The target is a group-specific protein from the Bacillus cereus group, possibly just one domain of it.

Target sequence: MEIEALIVQPKEDVLICNLPCTLEVFEGVLGGNVSLMDLPYGYVLICKENKGKQINKVILKRNIEDTFIVVKKDGETGSVMGVKEEKDLLVDIFSKEHIVEEDFDVLVNVLC

Starting nanobody, numbered sequentially along the chain: EVQLVESGGGLVQAGGSLRLSCVASGITGRSRFLAWYRQPPGNERDWVATIFITNPAYADSVKGRFTVSRDNAKNTLYLQMNSLEPEDTATYYCWDVQRNIWGQGTLVTVSS

Predicted structure:
């Protein structure tokens, strides 16, 4: 099963990709074991478990290093799911170098 | 315009090997996220392998038997398939995950 997700590399434009929703693909994209960080509105940041070499973004006052993936979590099952029609708004959010909680508020008018 | 061209399919005995090629041109020659999928006769298209930059990932059913690799100088994605089984019979597709572009496919038939 494929999902639409954001791939955010250091110093690169944000990519929107359809990728297989499996741990092995996430590990392949990240180059290592994964760790999860909850984001506002049910989004999840998937990043490498070990410390990286390069600061990518500052998100909710945390330094996020190296490549990360942004997906959504199903509120009922807790399963990872794809982003949808709001994906262009997410690209705008994750194109910033410093992302605060209020940056996610643009999503309220589209999601809920 | 055709930007991904698969080749190397054919008829092979169980236990044999094949190497598939996918030549990428145009914008797909610059893509860093590529995949192999397969569609068994009468079934849905299934994920086989991905490569992100240099990092491969594999479906459980092919892990240890198949190897994905890329030759950037030739803009060619490879799938080395060893220890082939009749269940590997399918049309194999190259997919540019980043740009959502599919090749036309190459048929692999594994006889028992």
């Amino acid at each position: 099963m494929e999902i639409e997700a954001l791939i955010v590399q250091p110093k690169e434009d944000v990519l929107i990709c359809n990728l297989p929703c499996t741990l092995e693909v996430f590990e392949g994209v990240l180059g290592g074991n994964v760790s999860l960080m909850d984001l506002p509105y049910g989004y999840v940041l998937i990043c490498k478990e070990n410390k990286g070499k390069q600061i990518n973004k500052v998100i909710l006052k945390r330094n996020i290093e190296d490549t990360f993936i942004v997906v959504k979590k199903d509120g009922e099952t807790g399963s990872v799911m794809g982003v949808k029609e709001e994906k262009d708004l997410l690209v705008d959010i994750f194109s910033k170098e410093h992302i605060v909680e209020e940056d996610f508020d643009v999503l309220v008018n589209v999601l809920c | 315009e055709v930007q991904l061209v698969e080749s190397g399919g054919g008829l092979v005995q169980a236990g044999g090997s094949l190497r598939l090629s996918c030549v990428a041109s145009g914008i797909t020659g610059r893509s860093r996220f590529l995949a192999w999928y397969r569609q068994p006769p009468g079934n849905e298209r299934d994920w086989v392998a991905t490569i992100f930059i240099t990092n491969p990932a594999y479906a459980d059913s092919v892990k240890g038997r198949f190897t994905v690799s890329r030759d950037n100088a030739k803009n060619t994605l490879y799938l080395q398939m060893n220890s082939l089984e009749p269940e590997d019979t399918a049309t194999y597709y190259c997919w540019d995950v980043q740009r959502n572009i599919w090749g036309q496919g190459t048929l692999v038939t594994v006889s028992s």

All structures here are computed, and every effect on binding is a judgment from a predicted interface, not a measurement.

The first design is T50K, in the nanobody's CDR2. The starting sequence, our parent, has no reliable placement on the target, so Thr50 has no known partners. The substitution is disfavored by the calculation. The lysine version cannot be placed either, which leaves the reason open.

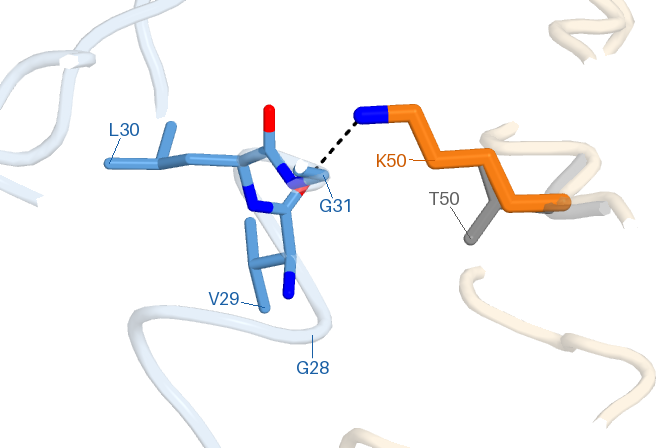
T50K near target Gly28, Val29 and Leu30, with the parent overlaid on the new pose, the old side chain in gray, the new one in orange and target residues in blue. Dashes in these pictures mark polar contacts in a single prediction; a bond that most other predictions lack is treated as absent in the text.

Q98K adds a positive charge to CDR3, where the surroundings of Gln98 are equally uncertain. This design is expected to be a weaker binder. Its pose stays unresolved, so the loss cannot be traced to a contact.

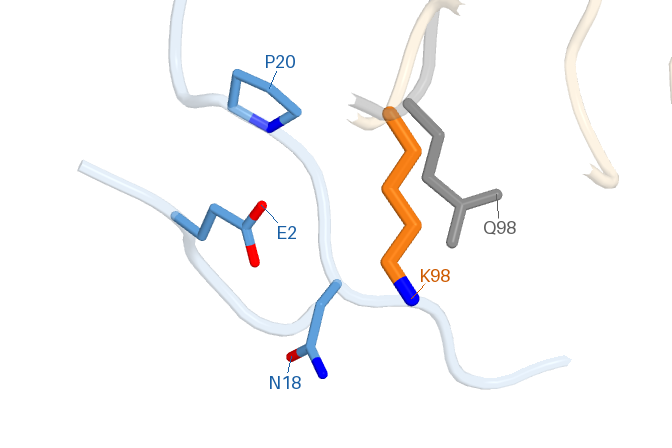
Q98K near target Glu2, Asn18 and Pro20, with the parent overlaid on the new pose.

F52V trades an aromatic ring in CDR2, with no assignable contacts, for a small branched side chain. It is predicted to destabilize the complex. Valine offers less hydrophobic surface, but without a trustworthy pose that explanation is only a guess.

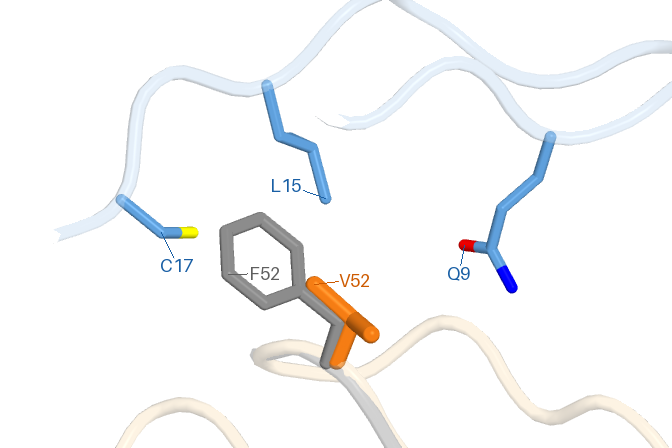
F52V near target Gln9, Leu15 and Cys17, with the parent overlaid on the new pose.

Also in CDR2, P56H replaces a rigid proline whose position relative to the target is unknown. The calculation disfavors it, and the binding mode remains unclear. Proline may help hold the loop's shape, though no contact supports the idea.

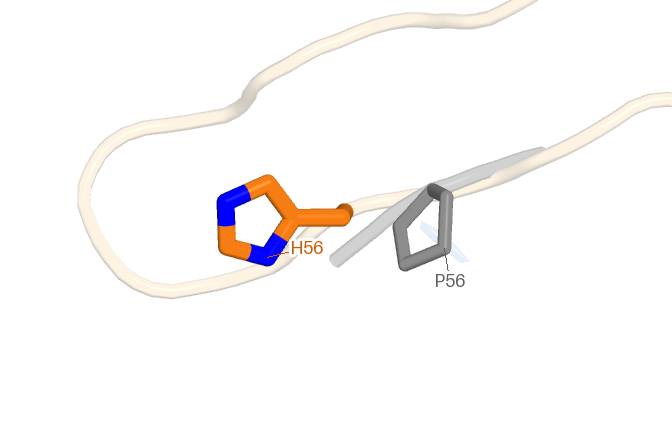
P56H, with no target residue close enough to draw.

R32S swaps a long, charged CDR1 side chain, again without defined partners, for a short polar one. The result is expected to be a stronger binder and becomes the parent. The nanobody now settles into a credible pose, yet Ser32 has no consistent contact with the target. The benefit is probably indirect, perhaps through the conformation of the loop.

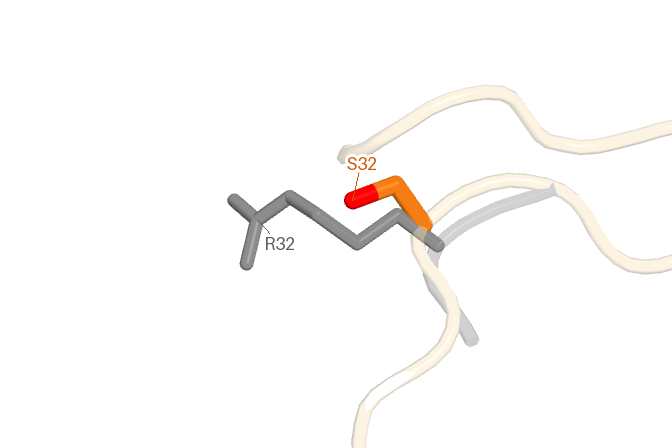
R32S, with no target residue close enough to draw.

In this parent, Phe52 rests against the target's Ile7, Gln9 and Val29, bridging a strand, a loop and a helix. F52N puts a small amide there and is strongly disfavored by the calculation. The pose is no longer dependable. Asparagine is probably too short and polar to cover this largely hydrophobic patch.

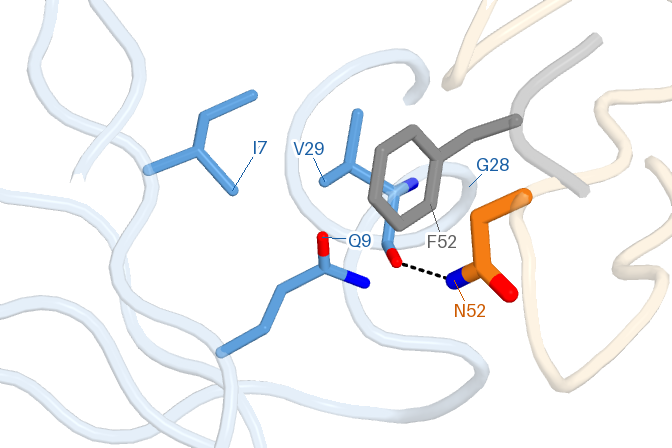
F52N with target Ile7, Gln9, Gly28 and Val29.

V97R lengthens a CDR3 residue that only grazes Cys17 and Asn18 on a target strand. The design is expected to be a much weaker binder, and the model loses track of where it sits. Light contact need not mean spare room, and arginine may be too bulky so close to the strand.

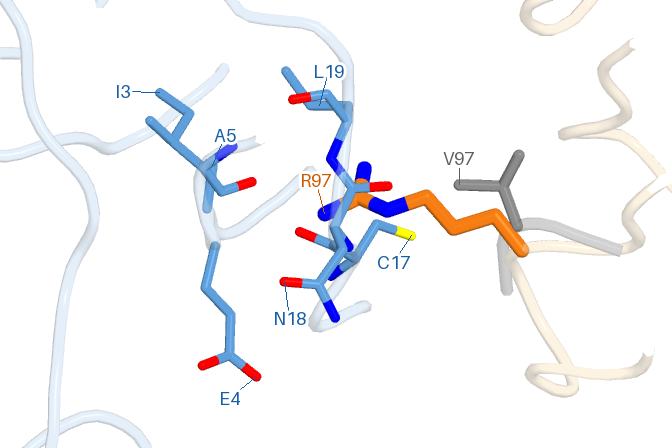
V97R overlaid on the parent's pose, near target Cys17, Asn18 and Leu19.

N55D alters a CDR2 asparagine that lies against Gly28 in the target's helix and hydrogen-bonds to its backbone. It is predicted to destabilize the complex severely, and no clear pose survives. The two side chains are similar in shape, but aspartate cannot donate a hydrogen bond. If Asn55 donates to a backbone carbonyl, the substitution would leave oxygen facing oxygen.

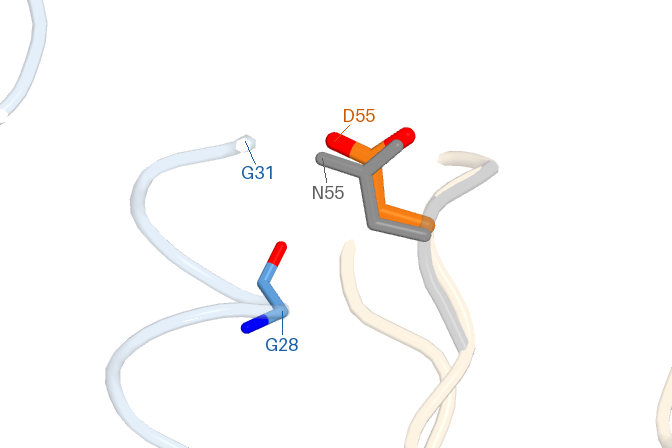
N55D with target Gly28 and Gly31.

V97I adds a single carbon to the valine brushing target Cys17 and Asn18. The calculation disfavors it heavily, and the placement becomes uncertain. Since isoleucine is uncharged, this suggests that extra bulk alone is a problem here.

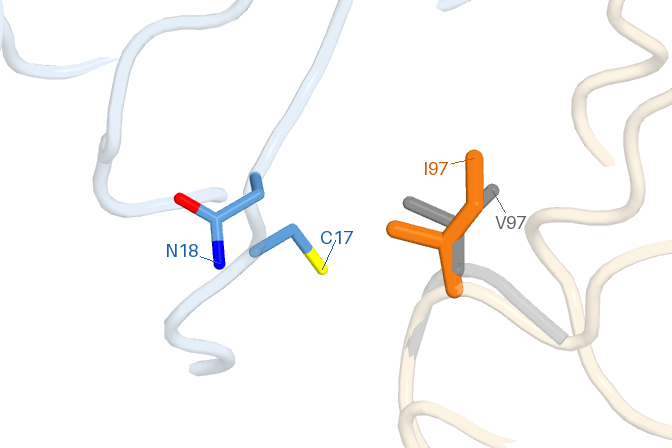
V97I overlaid on the parent's pose, near target Cys17 and Asn18.

N100D introduces a negative charge at a CDR3 position that makes no lasting contact with the target. It is predicted to stabilize the complex and is carried forward with R32S. Asp100 has no steady partner either, so direct contacts do not explain the gain.

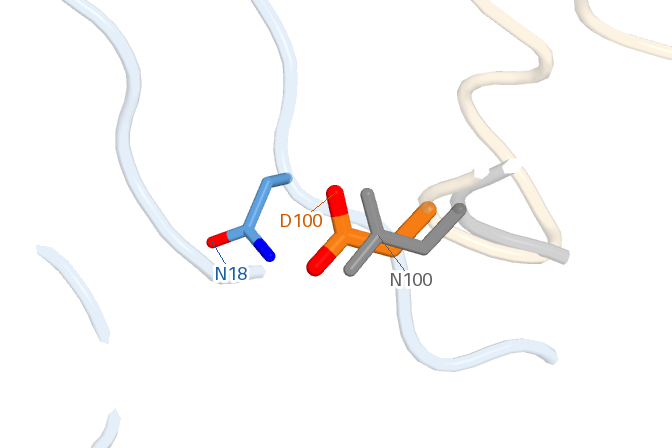
N100D with target Asn18.

Trp95, at the base of CDR3, leans on the target's Glu2 and Asn18. With W95P, the nanobody is expected to be a weaker binder. Proline holds neither contact, and the changes spread: the binder's Phe33 trades target Ile7 for Val25, Trp47 leaves target Thr22, and Gln98 leaves target Leu15. The broad indole ring probably helps seat this whole face of the nanobody.

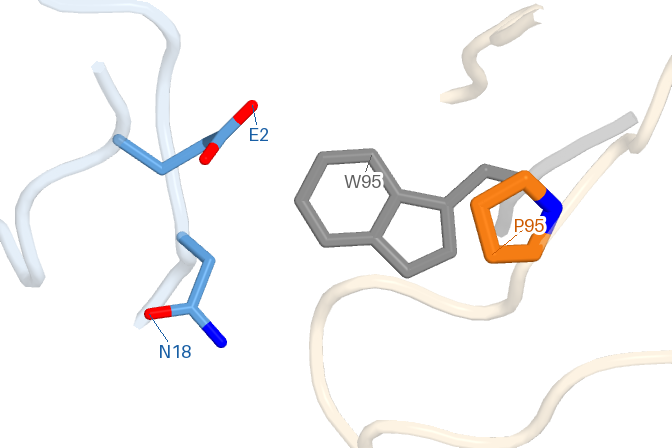
W95P with target Glu2 and Asn18.

F33Y adds a hydroxyl to a CDR1 ring nestled among the target's Ile7, Leu19 and Val29. The calculation comes out strongly against it, and the binder can no longer be placed reliably. A snug hydrophobic site would offer the hydroxyl neither space nor a hydrogen-bond partner, which may account for the size of the penalty.

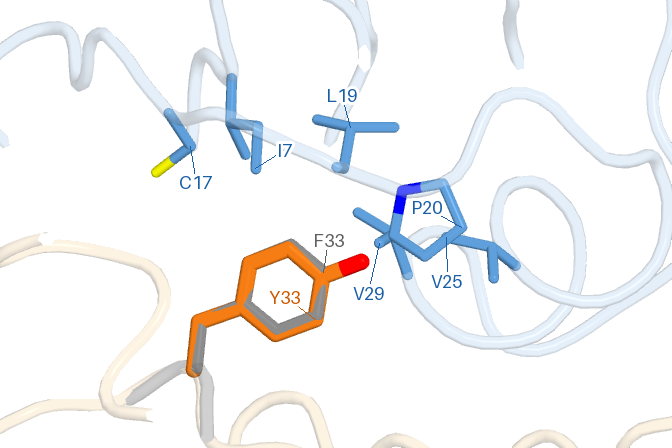
F33Y with target Ile7, Leu19, Val25 and Val29.

In the current parent, Val97 sits against target Leu19. V97K replaces it with a long, positively charged side chain and is predicted to destabilize the complex substantially. No convincing pose remains. As with arginine, length is a likely problem, and a charge beside leucine may add to it.

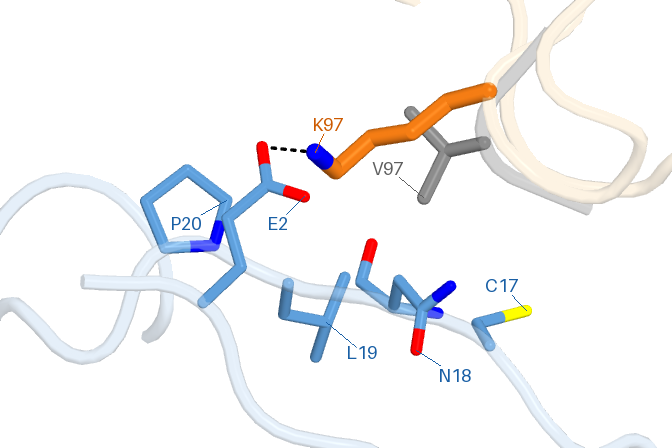
V97K with target Cys17, Asn18, Leu19 and Pro20.

F52I offers an aliphatic side chain to target Ile7, Gln9 and Val29, which Phe52 still covers. This design is expected to be a far weaker binder, with no well-defined placement. Taken with the valine and asparagine results, it suggests that hydrophobicity is not enough and that the site needs the reach and flat face of the ring.

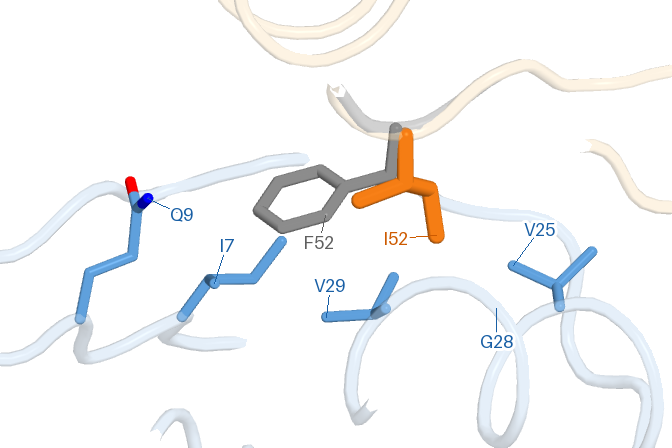
F52I overlaid on the parent's pose, near target Ile7, Gln9 and Val29.

F33L makes a similar change to the phenylalanine touching target Ile7, Leu19 and Val29. It is disfavored by the calculation, although the complex keeps a defined pose. Leu33 contacts target Cys17 instead of those partners, and the binder's Thr50 loses touch with target Pro20. Leucine seems to underfill a site that tyrosine may overfill.

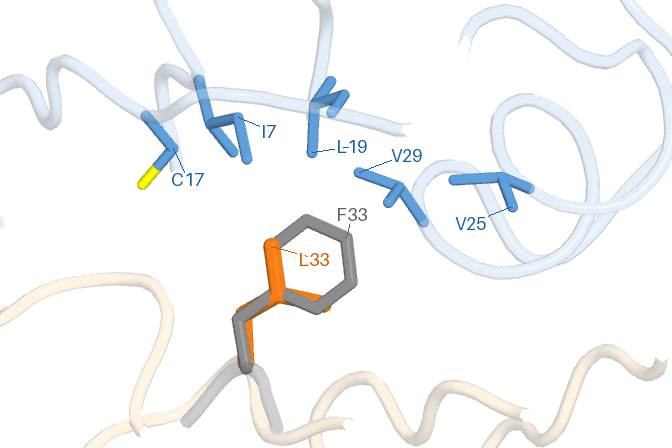
F33L with target Ile7, Cys17, Leu19 and Val29.

V97D places a short, acidic side chain where valine meets target Leu19. It is predicted to destabilize the complex. The backbone of Asp97 does form hydrogen bonds with target Asn18, including a main-chain pairing, but the Leu19 contact goes, as does the one between the binder's Trp47 and target Thr22. The cost of holding a carboxylate at the interface may outweigh the new bonds.

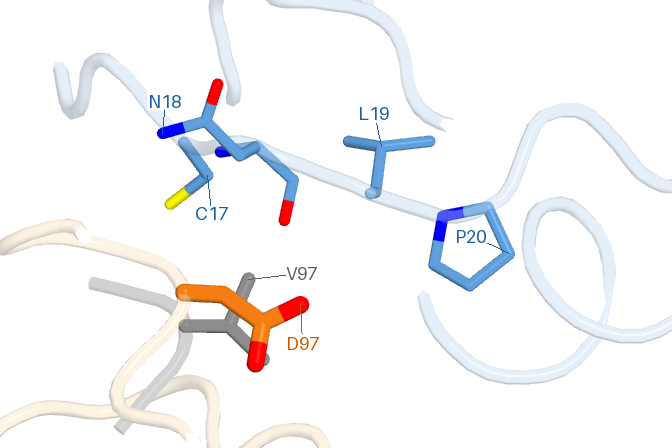
V97D with target Cys17, Asn18, Leu19 and Pro20.

V97I comes up again, this time in the parent carrying N100D, where Val97 touches target Leu19. The calculation disfavors it by a wide margin and cannot settle on a pose. Even with a hydrophobic neighbor, the position appears to have no room for a larger side chain.

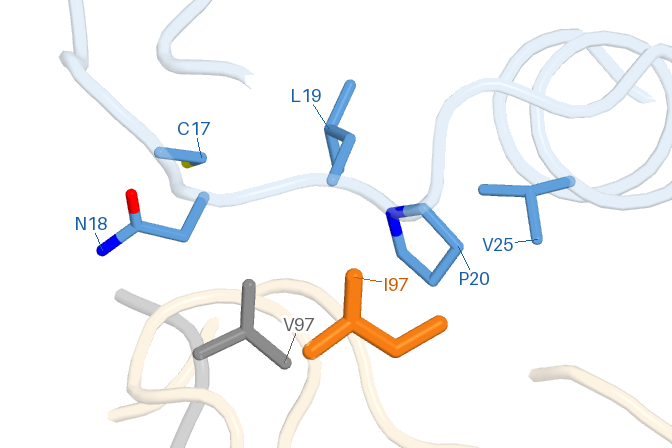
V97I with target Cys17, Asn18, Leu19 and Pro20.

V97G removes the side chain altogether, along with its contact to target Leu19. The design is expected to be a much stronger binder and becomes the parent. The backbone of Gly97 hydrogen-bonds to target Asn18, including the main-chain pairing seen with aspartate. The binder's Phe33 gains target Pro20 and Val25 while giving up Ile7, and Trp95 also reaches Pro20. Meanwhile, the binder's Asn55 keeps its hydrogen bond to target Gly28 but no longer rests against it, and Lys63 loses a salt bridge to target Glu24.

The likely explanation is that glycine lets CDR3 draw up to the target strand with no side chain to accommodate. That fits the whole series: larger residues would be in the way, and aspartate reaches the strand but brings a charge along.

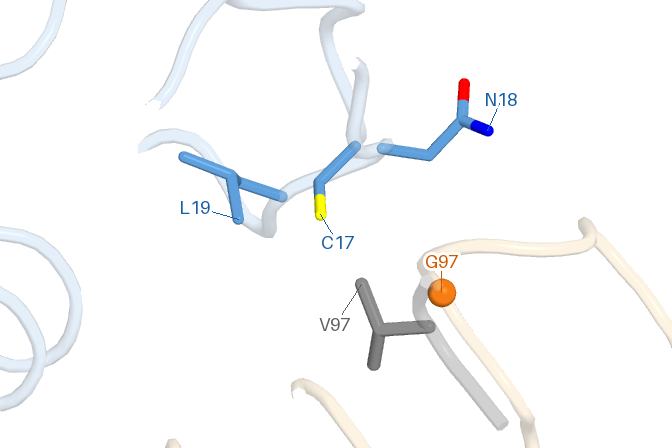
V97G with target Cys17, Asn18 and Leu19.

A57Y puts a large ring in place of a CDR2 methyl group that touches Glu24 on the target's helix. It is predicted to destabilize the complex greatly, and the pose becomes unreliable. Alanine probably fits because the nanobody passes close to the helix here, leaving little space for tyrosine.

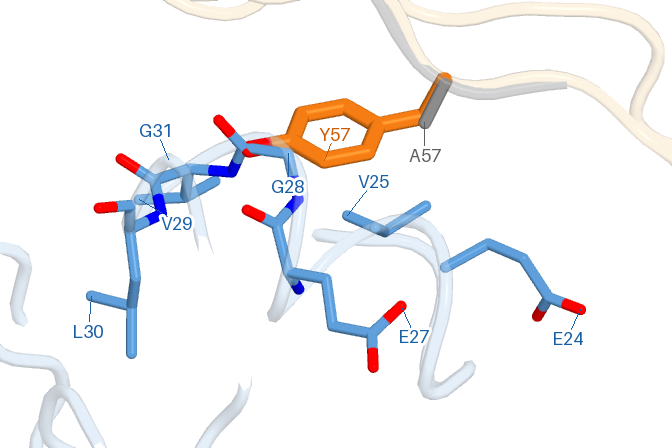
A57Y overlaid on the parent's pose, near target Glu24, Val25 and Gly28.

The best design overall is R32S/V97G/N100D. It is expected to be a much stronger binder than the starting nanobody, and its interface is modelled with confidence.

Final sequence: EVQLVESGGGLVQAGGSLRLSCVASGITGRSSFLAWYRQPPGNERDWVATIFITNPAYADSVKGRFTVSRDNAKNTLYLQMNSLEPEDTATYYCWDGQRDIWGQGTLVTVSS

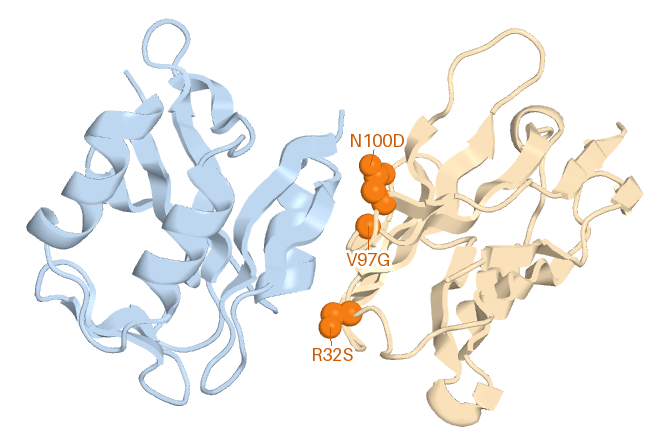
The final complex, with the target in pale blue, the binder in pale orange and the side chains that differ from the start as orange spheres.

Against this target, the predictions favor a binder that covers the hydrophobic surface between strands and helix with aromatic rings. Phe33 lies on target Leu19, Pro20, Val25 and Val29, while Phe52 covers target Ile7, Gln9 and Val29. Phenylalanine is preferred over every alternative tried at both positions. Trp95 spans target Glu2, Asn18 and Pro20. Two framework residues, neither of them varied, extend the interface: Trp47 meets target Pro20, Glu24 and Val25, and Tyr37 hydrogen-bonds to target Glu2.

Where the chains run close together, the predictions favor small residues and backbone hydrogen bonds. That means glycine at binder position 97 to pair with target Asn18, asparagine at 55 to reach the backbone of target Gly28, and alanine at 57 beside target Glu24. They also favor serine at 32 and aspartate at 100, for less evident reasons, although Asp100 does touch target Asn18 in the final model. The binder's Asp60 sits near the like-charged target Glu24, a possible liability that remains untested.

The changes the calculations argue against are bulk or charge at 97, a large ring at 57, an acid at 55, a hydroxyl on the ring at 33, and loss of the aromatic side chain at 33, 52 or 95.